Fitting a Nanobody to the Helical Face of a Chitosanase

The surface this nanobody covers on an actinomycete chitosanase is largely helical, with aromatic and aliphatic side chains bordered by a polar amino terminus and a short loop. All structures and outcomes here are computed rather than measured, so each ranking is a prediction about binding.

The target sequence is: MSQGKKDGVGALGQFIYFDALVMHGPGSDHASFGGIRATARKHASPPSEGGDETEWLNAVLDARVKVVREEAAHDDTSRVDTEQRTFLKARNLDLRTPLVWRTYGDRYEIS

The starting nanobody is: EVQLVESGGGVVQPGGSLRLSCVASRITVEDIFTAWYRQTPGNQRDWLATILIDDITIYADSVKGRFTVSRDNAKNTVYLQMNSLRPEDTALYYCRDLDNDYWGQGTLVTVSS

Folding the sequences together gives this model.
Amino acid sequence: MSQGKKDGVGALGQFIYFDALVMHGPGSDHASFGGIRATARKHASPPSEGGDETEWLNAVLDARVKVVREEAAHDDTSRVDTEQRTFLKARNLDLRTPLVWRTYGDRYEIS
Amino acid sequence: EVQLVESGGGVVQPGGSLRLSCVASRITVEDIFTAWYRQTPGNQRDWLATILIDDITIYADSVKGRFTVSRDNAKNTVYLQMNSLRPEDTALYYCRDLDNDYWGQGTLVTVSS
């Protein structure tokens, strides 16, 4: 069972988890998805444990940004700060289309 | 133990099509993120596409418009439909349970004239 289903997140949360899994890999070390999730749990609870989904997903994104900034290759955080947070601010937890965002200076949309 | 078994690979001419299958056991494809990767000799595995729990599909730019991921929950199977195949698509293709880091053994696709 995926962590997204265990945590009770919707489509946006599943995408956030997928993106972190691809970039950081599965695993429990600090810089892997499991470590990112563990850091997020210090500040919020997932929906399956009664937490607010938006607050939880922001905590996950905050934890991911910390990991990205700590890596030797100083990475662009726009994938997290621009695209995923934009959908959370709009409370678009189910990824309703059309979606427009930018990462690494590129414009993306889902329709 | 969780198992993923790829099949459907083979030899095909450029411009041809193939459909790969990833059959899961001891885990339900409805409950996982299933990703497709490919690997050429001497290179790392490249991510191609993922299907999420709610059937949202995400594709790498290199295959967008040519490859389609789908899922059949009754057969516990995820498919990769590959159209407009090119010689550079020649690779060993893997499916992966992304969360739990299980991989299949791969199925070979050869695109040659």

Residues are numbered sequentially along each chain, without an antibody numbering scheme. At the start, the binder's Phe33, Trp47, Thr50, Leu52, Ile58 and Leu98 gather around target Phe18. The binder's Asp31 and Asp99 meet the target's amino terminus, and its CDR2 loop lies against target Gln14. Each round makes replacements in the running best and is judged against it.

The first round, p.Asn100Asp, alters a CDR3 residue that only grazes target Met1. The variant ranks better and becomes the running best. Aspartate makes the same faint contact, so the gain has no clear structural explanation, though the added negative charge may suit the target's amino terminus.

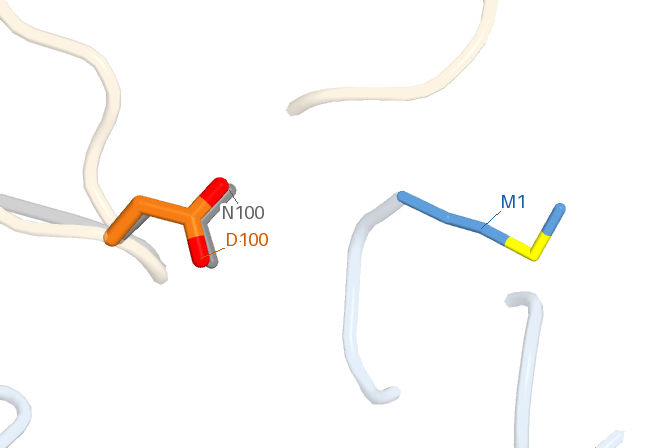
The p.Asn100Asp replacement beside target Met1, with the old side chain in gray, the new in orange and the target in blue. Dashes in these pictures mark polar contacts in a single prediction; the discussion ignores those that don't recur across predictions.

In CDR2, p.Asp54Glu lengthens a side chain that hydrogen-bonds to target Gln14. This ranks better and is carried forward. Glutamate has no persistent contact with the target in this model, so the contacts do not account for the improvement.

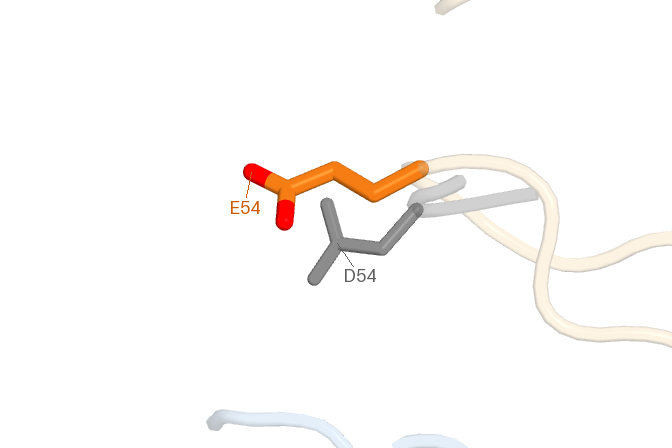
The p.Asp54Glu replacement, with no target residue near enough to be drawn.

The same lengthening in CDR1, p.Asp31Glu, affects a residue that rests against target Met1 and Lys5, forms a salt bridge with Lys5 and shares a backbone hydrogen bond with Ser2. The result ranks worse. Of those contacts only the backbone bond survives, suggesting that the extra methylene carries the charge out of position.

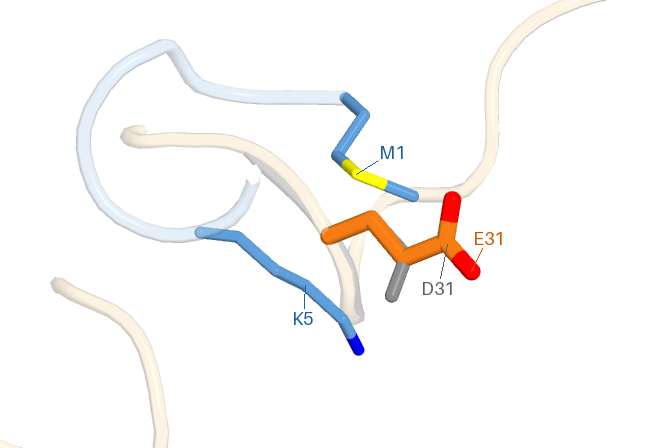
The p.Asp31Glu replacement with target Met1 and Lys5.

Next, p.Ile56Phe puts a ring where a CDR2 isoleucine touches target Ala11. It ranks worse. Phenylalanine still meets Ala11 but finds no further partner, and its flat bulk may fit less well than the compact, branched isoleucine.

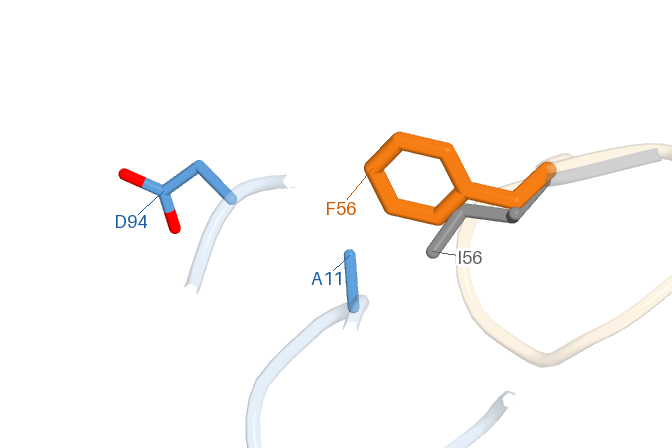
The p.Ile56Phe replacement with target Ala11 and Asp94.

The pair p.Phe33Ile/p.Leu52Trp changes two central residues. In CDR1, Phe33 contacts target Ser2, Gln14, Tyr17, Phe18 and Leu21, while Leu52 in CDR2 contacts Gln14 and Phe18. The variant ranks far worse and cannot be placed reliably on the target. Shrinking one side chain while enlarging the other probably spoils the fit around Phe18, but their effects cannot be separated.

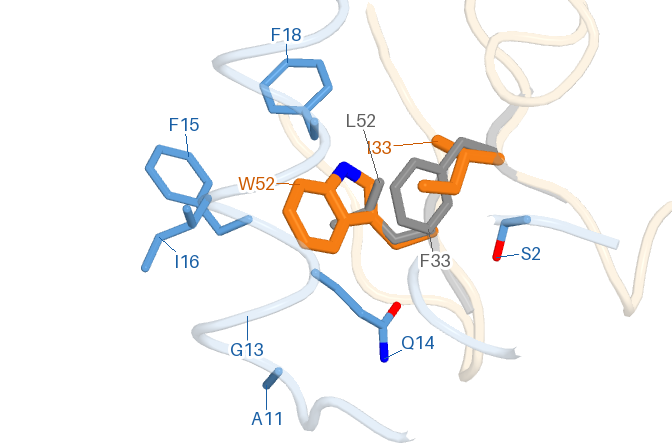
The p.Phe33Ile/p.Leu52Trp replacements near target Ser2, Gln14, Phe15 and Phe18.

With p.Ile58Ala, a CDR2 side chain lying against target Phe15 and Phe18 is cut to a methyl group. This ranks far worse. Alanine retains Phe18 but loses Phe15. Although the binder's Leu52 now reaches Phe15 and other hydrophobic contacts appear, they apparently cannot replace the surface that isoleucine buries.

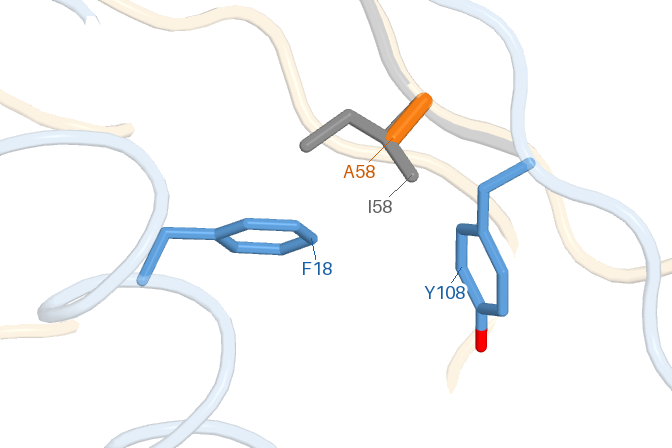
The p.Ile58Ala replacement with target Phe18 and Tyr108.

In CDR3, p.Asp101Asn removes the charge from a residue resting on target Pro26. The ranking is about the same, and the running best keeps aspartate. Asparagine makes the same contact, which suggests that charge matters little here.

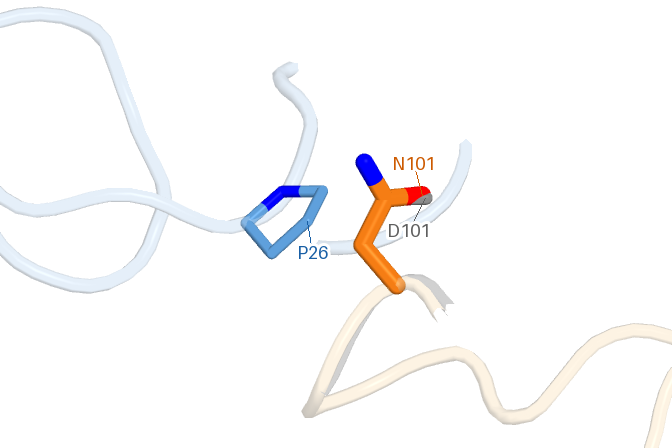
The p.Asp101Asn replacement with target Pro26.

Returning to the isoleucine against target Ala11, p.Ile56Thr keeps the branching but introduces a hydroxyl. The design ranks far worse, with no dependable docking arrangement. Threonine is smaller and more polar, so it may cover this nonpolar spot poorly. Together with the phenylalanine result, this implies that both shape and hydrophobicity count.

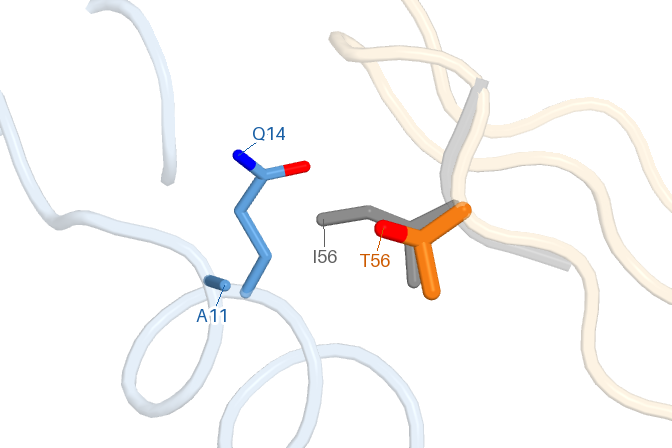
The p.Ile56Thr replacement near target Ala11 and Gln14.

The replacement p.Leu52Asn puts an amide where leucine meets target Gln14 and Phe18. It ranks far worse, and the binder's position becomes uncertain. Asparagine is similar in size, but burying its polar group beside an aromatic ring is likely to be costly.

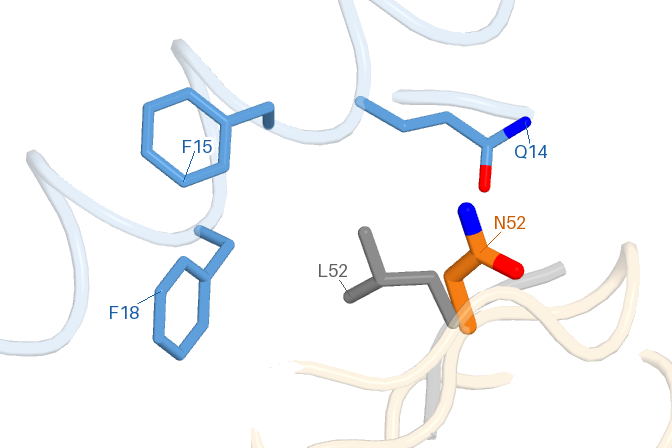
The p.Leu52Asn replacement near target Gln14, Phe15 and Phe18.

In p.Phe33Arg/p.Ile56Leu, the ring contacting target Ser2, Gln14, Tyr17, Phe18 and Leu21 becomes a charged chain, and the residue at target Ala11 becomes its isomer. The combination ranks far worse and yields no trustworthy complex. A charge amid hydrophobic residues is a plausible cause, although position 56 is also sensitive and may contribute.

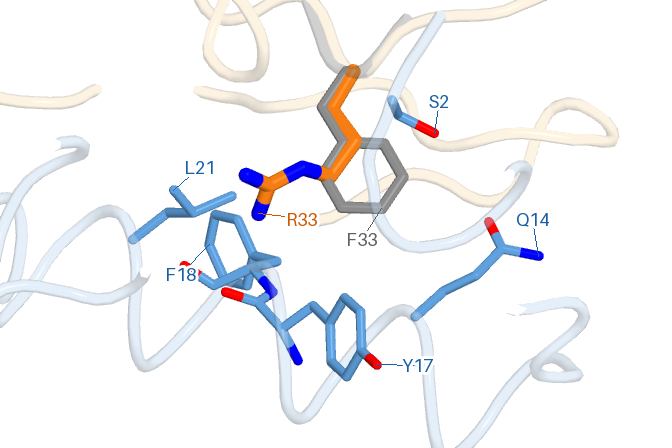
The p.Phe33Arg replacement near target Ser2, Gln14, Tyr17, Phe18 and Leu21.

Two aromatics enter CDR3 with p.Arg96Tyr/p.Asp101Trp, where arginine brushes target Pro26 and aspartate rests on it. This variant ranks worse. Tryptophan covers target Gly25 and Pro26, while tyrosine makes no lasting contact. The binder's Asp61 gains a salt bridge to target Arg107, but its Asp99 loses a hydrogen bond to the backbone of target Gln3. The rings may disturb the loop, though neither can be singled out.

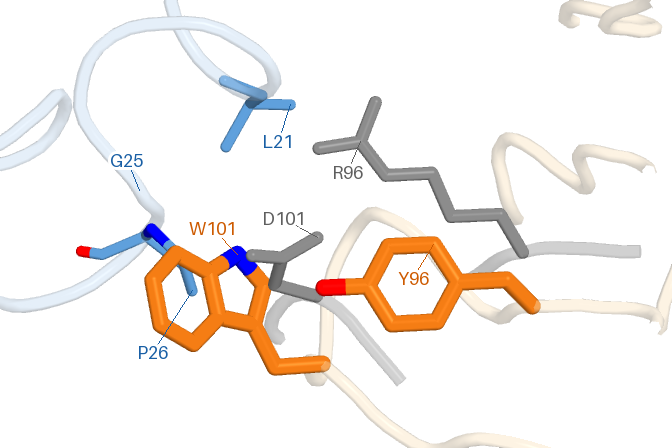
The p.Arg96Tyr/p.Asp101Trp replacements with target Leu21, Gly25 and Pro26.

The round with p.Leu52Ala shortens the leucine at target Gln14 and Phe18 without adding polarity. It ranks far worse, and no convincing placement emerges. Alanine probably leaves a gap, so being nonpolar appears insufficient at this position.

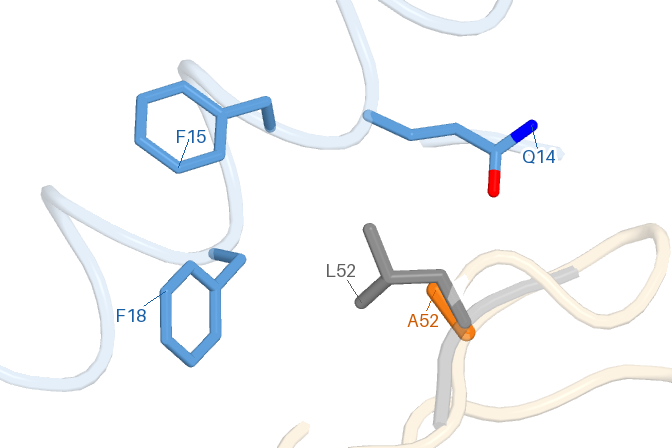
The p.Leu52Ala replacement near target Gln14, Phe15 and Phe18.

With p.Asp31Trp, a large ring replaces the acid that meets target Met1, Ser2 and Lys5. The outcome is a worse ranking. Tryptophan touches Met1 and Lys5 and preserves the backbone bond to Ser2, but cannot form the salt bridge. Glutamate also loses that bridge, which points to it as the likely advantage of aspartate.

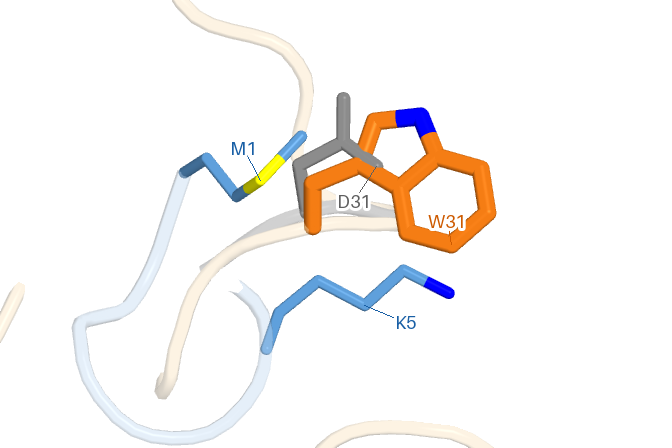
The p.Asp31Trp replacement with target Met1 and Lys5.

Then p.Leu52Phe enlarges the side chain against target Gln14 and Phe18. This ranks far worse. The ring keeps those contacts and adds target Phe15, while the binder's Asp61 and Lys64 gain polar links to target Arg107 and Ser111. However, the binder's Phe33 loses target Ser2, and its Asp99 loses the bond to target Gln3. The ring may shift the whole binder, trading useful contacts for less useful ones.

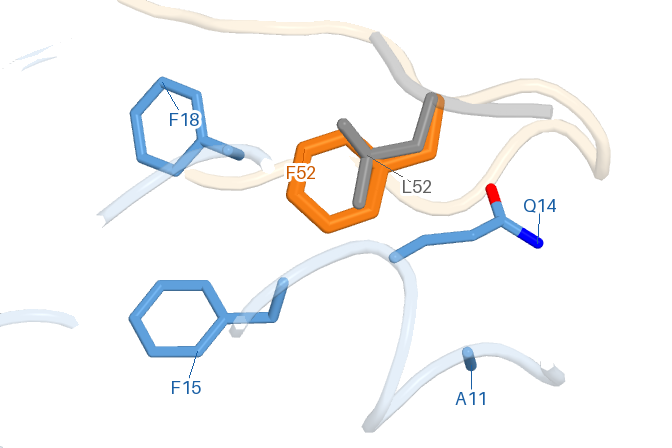
The p.Leu52Phe replacement with target Ala11, Gln14, Phe15 and Phe18.

One position along, p.Ile53Tyr changes a residue that touches target Gln14 and hydrogen-bonds to it through its own backbone. The variant ranks better and becomes the running best. Tyrosine lies against target Ser2, Gly4, Lys5 and Gln14, and hydrogen-bonds to the backbone of Gly4, Lys5 and Val9. The binder's Glu54 and Asp99 also gain bonds to target Gln14 and Ser2, respectively. A ring with a polar tip seems well suited to this stretch of accessible backbone.

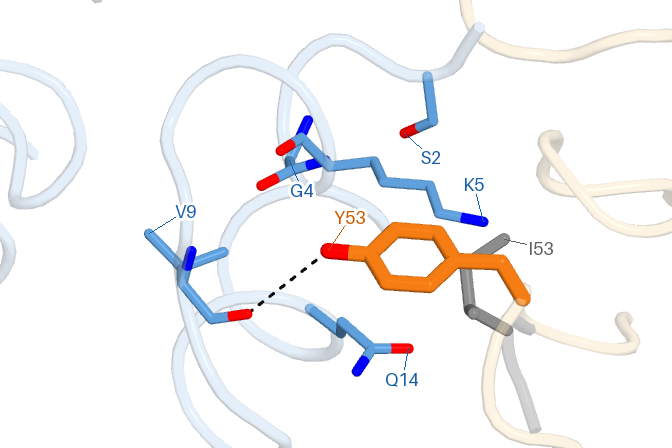
The p.Ile53Tyr replacement with target Ser2, Gly4, Lys5, Val9 and Gln14.

The pair p.Tyr53Asp/p.Asp101Phe exchanges that tyrosine and its backbone partners for an acid, and puts a ring at target Pro26. It ranks far worse. Asp53 hydrogen-bonds to target Ser2 and, through its backbone, to Gln14, and still touches Lys5. Phe101 meets target Pro26 and Gly27. The tyrosine's bonds are gone, as are those from the binder's Asp99 to target Ser2 and Gln3. Either replacement could be responsible.

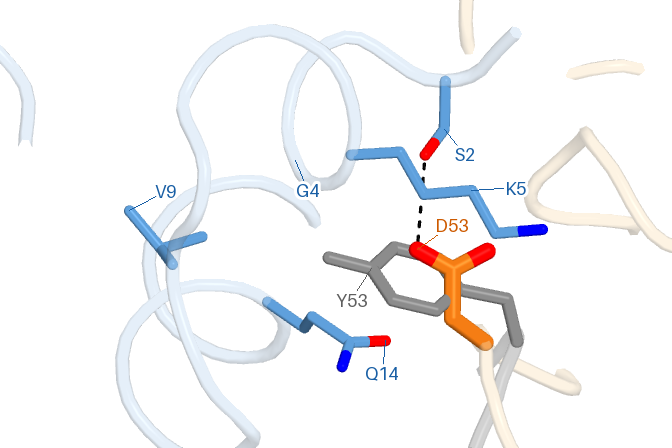
The p.Tyr53Asp replacement with target Ser2, Gly4, Lys5, Val9 and Gln14.

In p.Glu30Asp/p.Asp99Glu, a CDR1 acid skimming target Lys5 is shortened, and the CDR3 acid bonded to target Ser2 and Gln3 is lengthened. The design ranks worse. Asp30 forms a backbone hydrogen bond to Lys5, and Glu99 keeps its bonds while reaching target Leu21. Yet the binder's Asp31 loses target Met1, and its Tyr53 loses the bond to target Val9, suggesting that one or both replacements displace these nearby contacts.

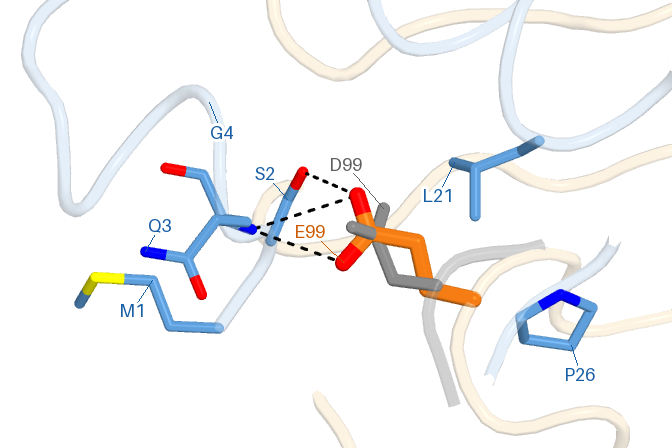
The p.Asp99Glu replacement with target Met1, Ser2, Gln3, Gly4, Leu21 and Pro26.

With p.Tyr53Lys, a flexible, positive chain replaces the ring bonded to the backbone of target Gly4, Lys5 and Val9. This ranks far worse and leaves the binding orientation unresolved. Loss of the ring and repulsion from target Lys5 are both plausible reasons.

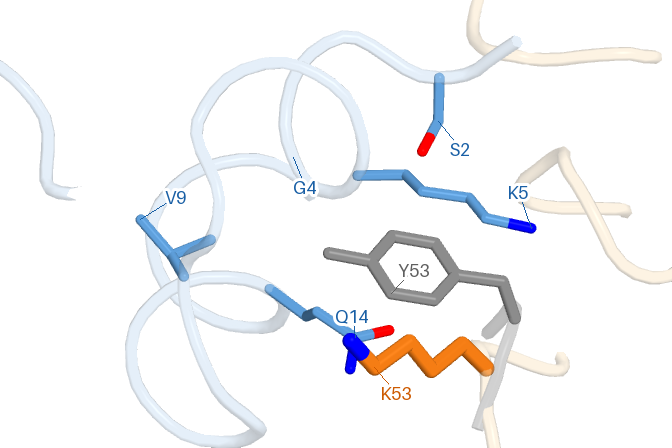
The p.Tyr53Lys replacement near target Ser2, Gly4, Lys5, Val9 and Gln14.

The combination p.Tyr53His/p.Tyr59Gln places a smaller ring at that same site and an amide where a CDR2 tyrosine lightly contacts target Arg107, Tyr108 and Glu109. It ranks better and is kept. His53 hydrogen-bonds to target Ser2, touches Lys5 and Gln14, and bonds to Gln14 through its backbone. Gln59 retains the faint contacts of its predecessor. Because Asp53 has the same contacts as His53 in a design that ranks far worse, contacts alone do not explain the gain. The polar ring may help, but neither replacement can be given the credit.

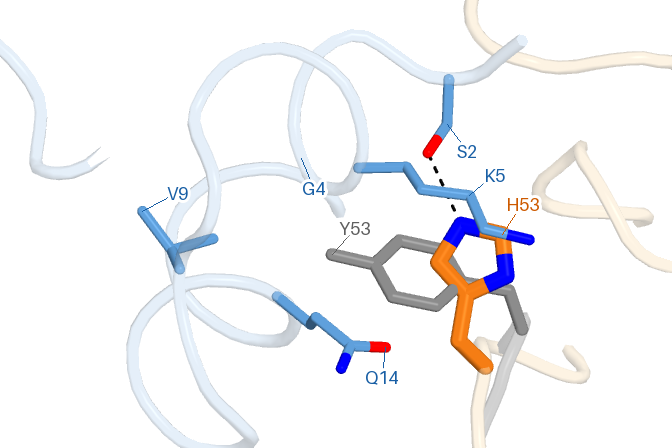
The p.Tyr53His replacement with target Ser2, Gly4, Lys5, Val9 and Gln14.

The overall best carries p.Ile53His/p.Asp54Glu/p.Tyr59Gln/p.Asn100Asp. It ranks far better than the starting nanobody, and its interface is predicted with confidence.

Its sequence is: EVQLVESGGGVVQPGGSLRLSCVASRITVEDIFTAWYRQTPGNQRDWLATILHEDITIQADSVKGRFTVSRDNAKNTVYLQMNSLRPEDTALYYCRDLDDDYWGQGTLVTVSS

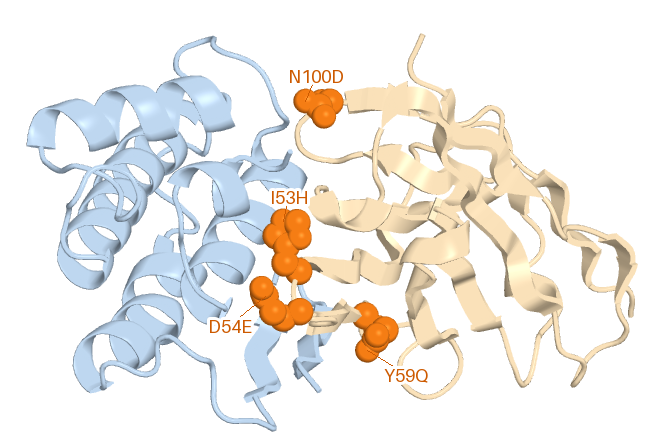
The final complex, with the target in pale blue, the binder in pale orange and the side chains that differ from the start as orange spheres.

The predictions favor a closely fitted hydrophobic surface over target Phe15, Phe18, Leu21 and Val22. On the binder, this means leucine at 52, where smaller, polar and larger residues all rank far worse, and isoleucine at 58, with another isoleucine at 56 covering target Ala11. Phe33, Trp47, Thr50 and Leu98 complete the modelled surface, although Phe33 is changed only in pairs and the others are untested.

At the polar rim, the predictions favor the binder's Asp31 for its salt bridge to target Lys5, and a ring capable of hydrogen bonding at 53, either tyrosine or histidine together with Gln59. They also favor Glu54 and Asp100, for less evident reasons, and designs in which Asp99 keeps its bond to the backbone of target Gln3. Position 101 tolerates the loss of its charge. The changes to avoid are gaps, polar groups or extra bulk in the hydrophobic center, a positive charge at 53 beside target Lys5, and large rings that add contacts while loosening the hold on the target's amino terminus.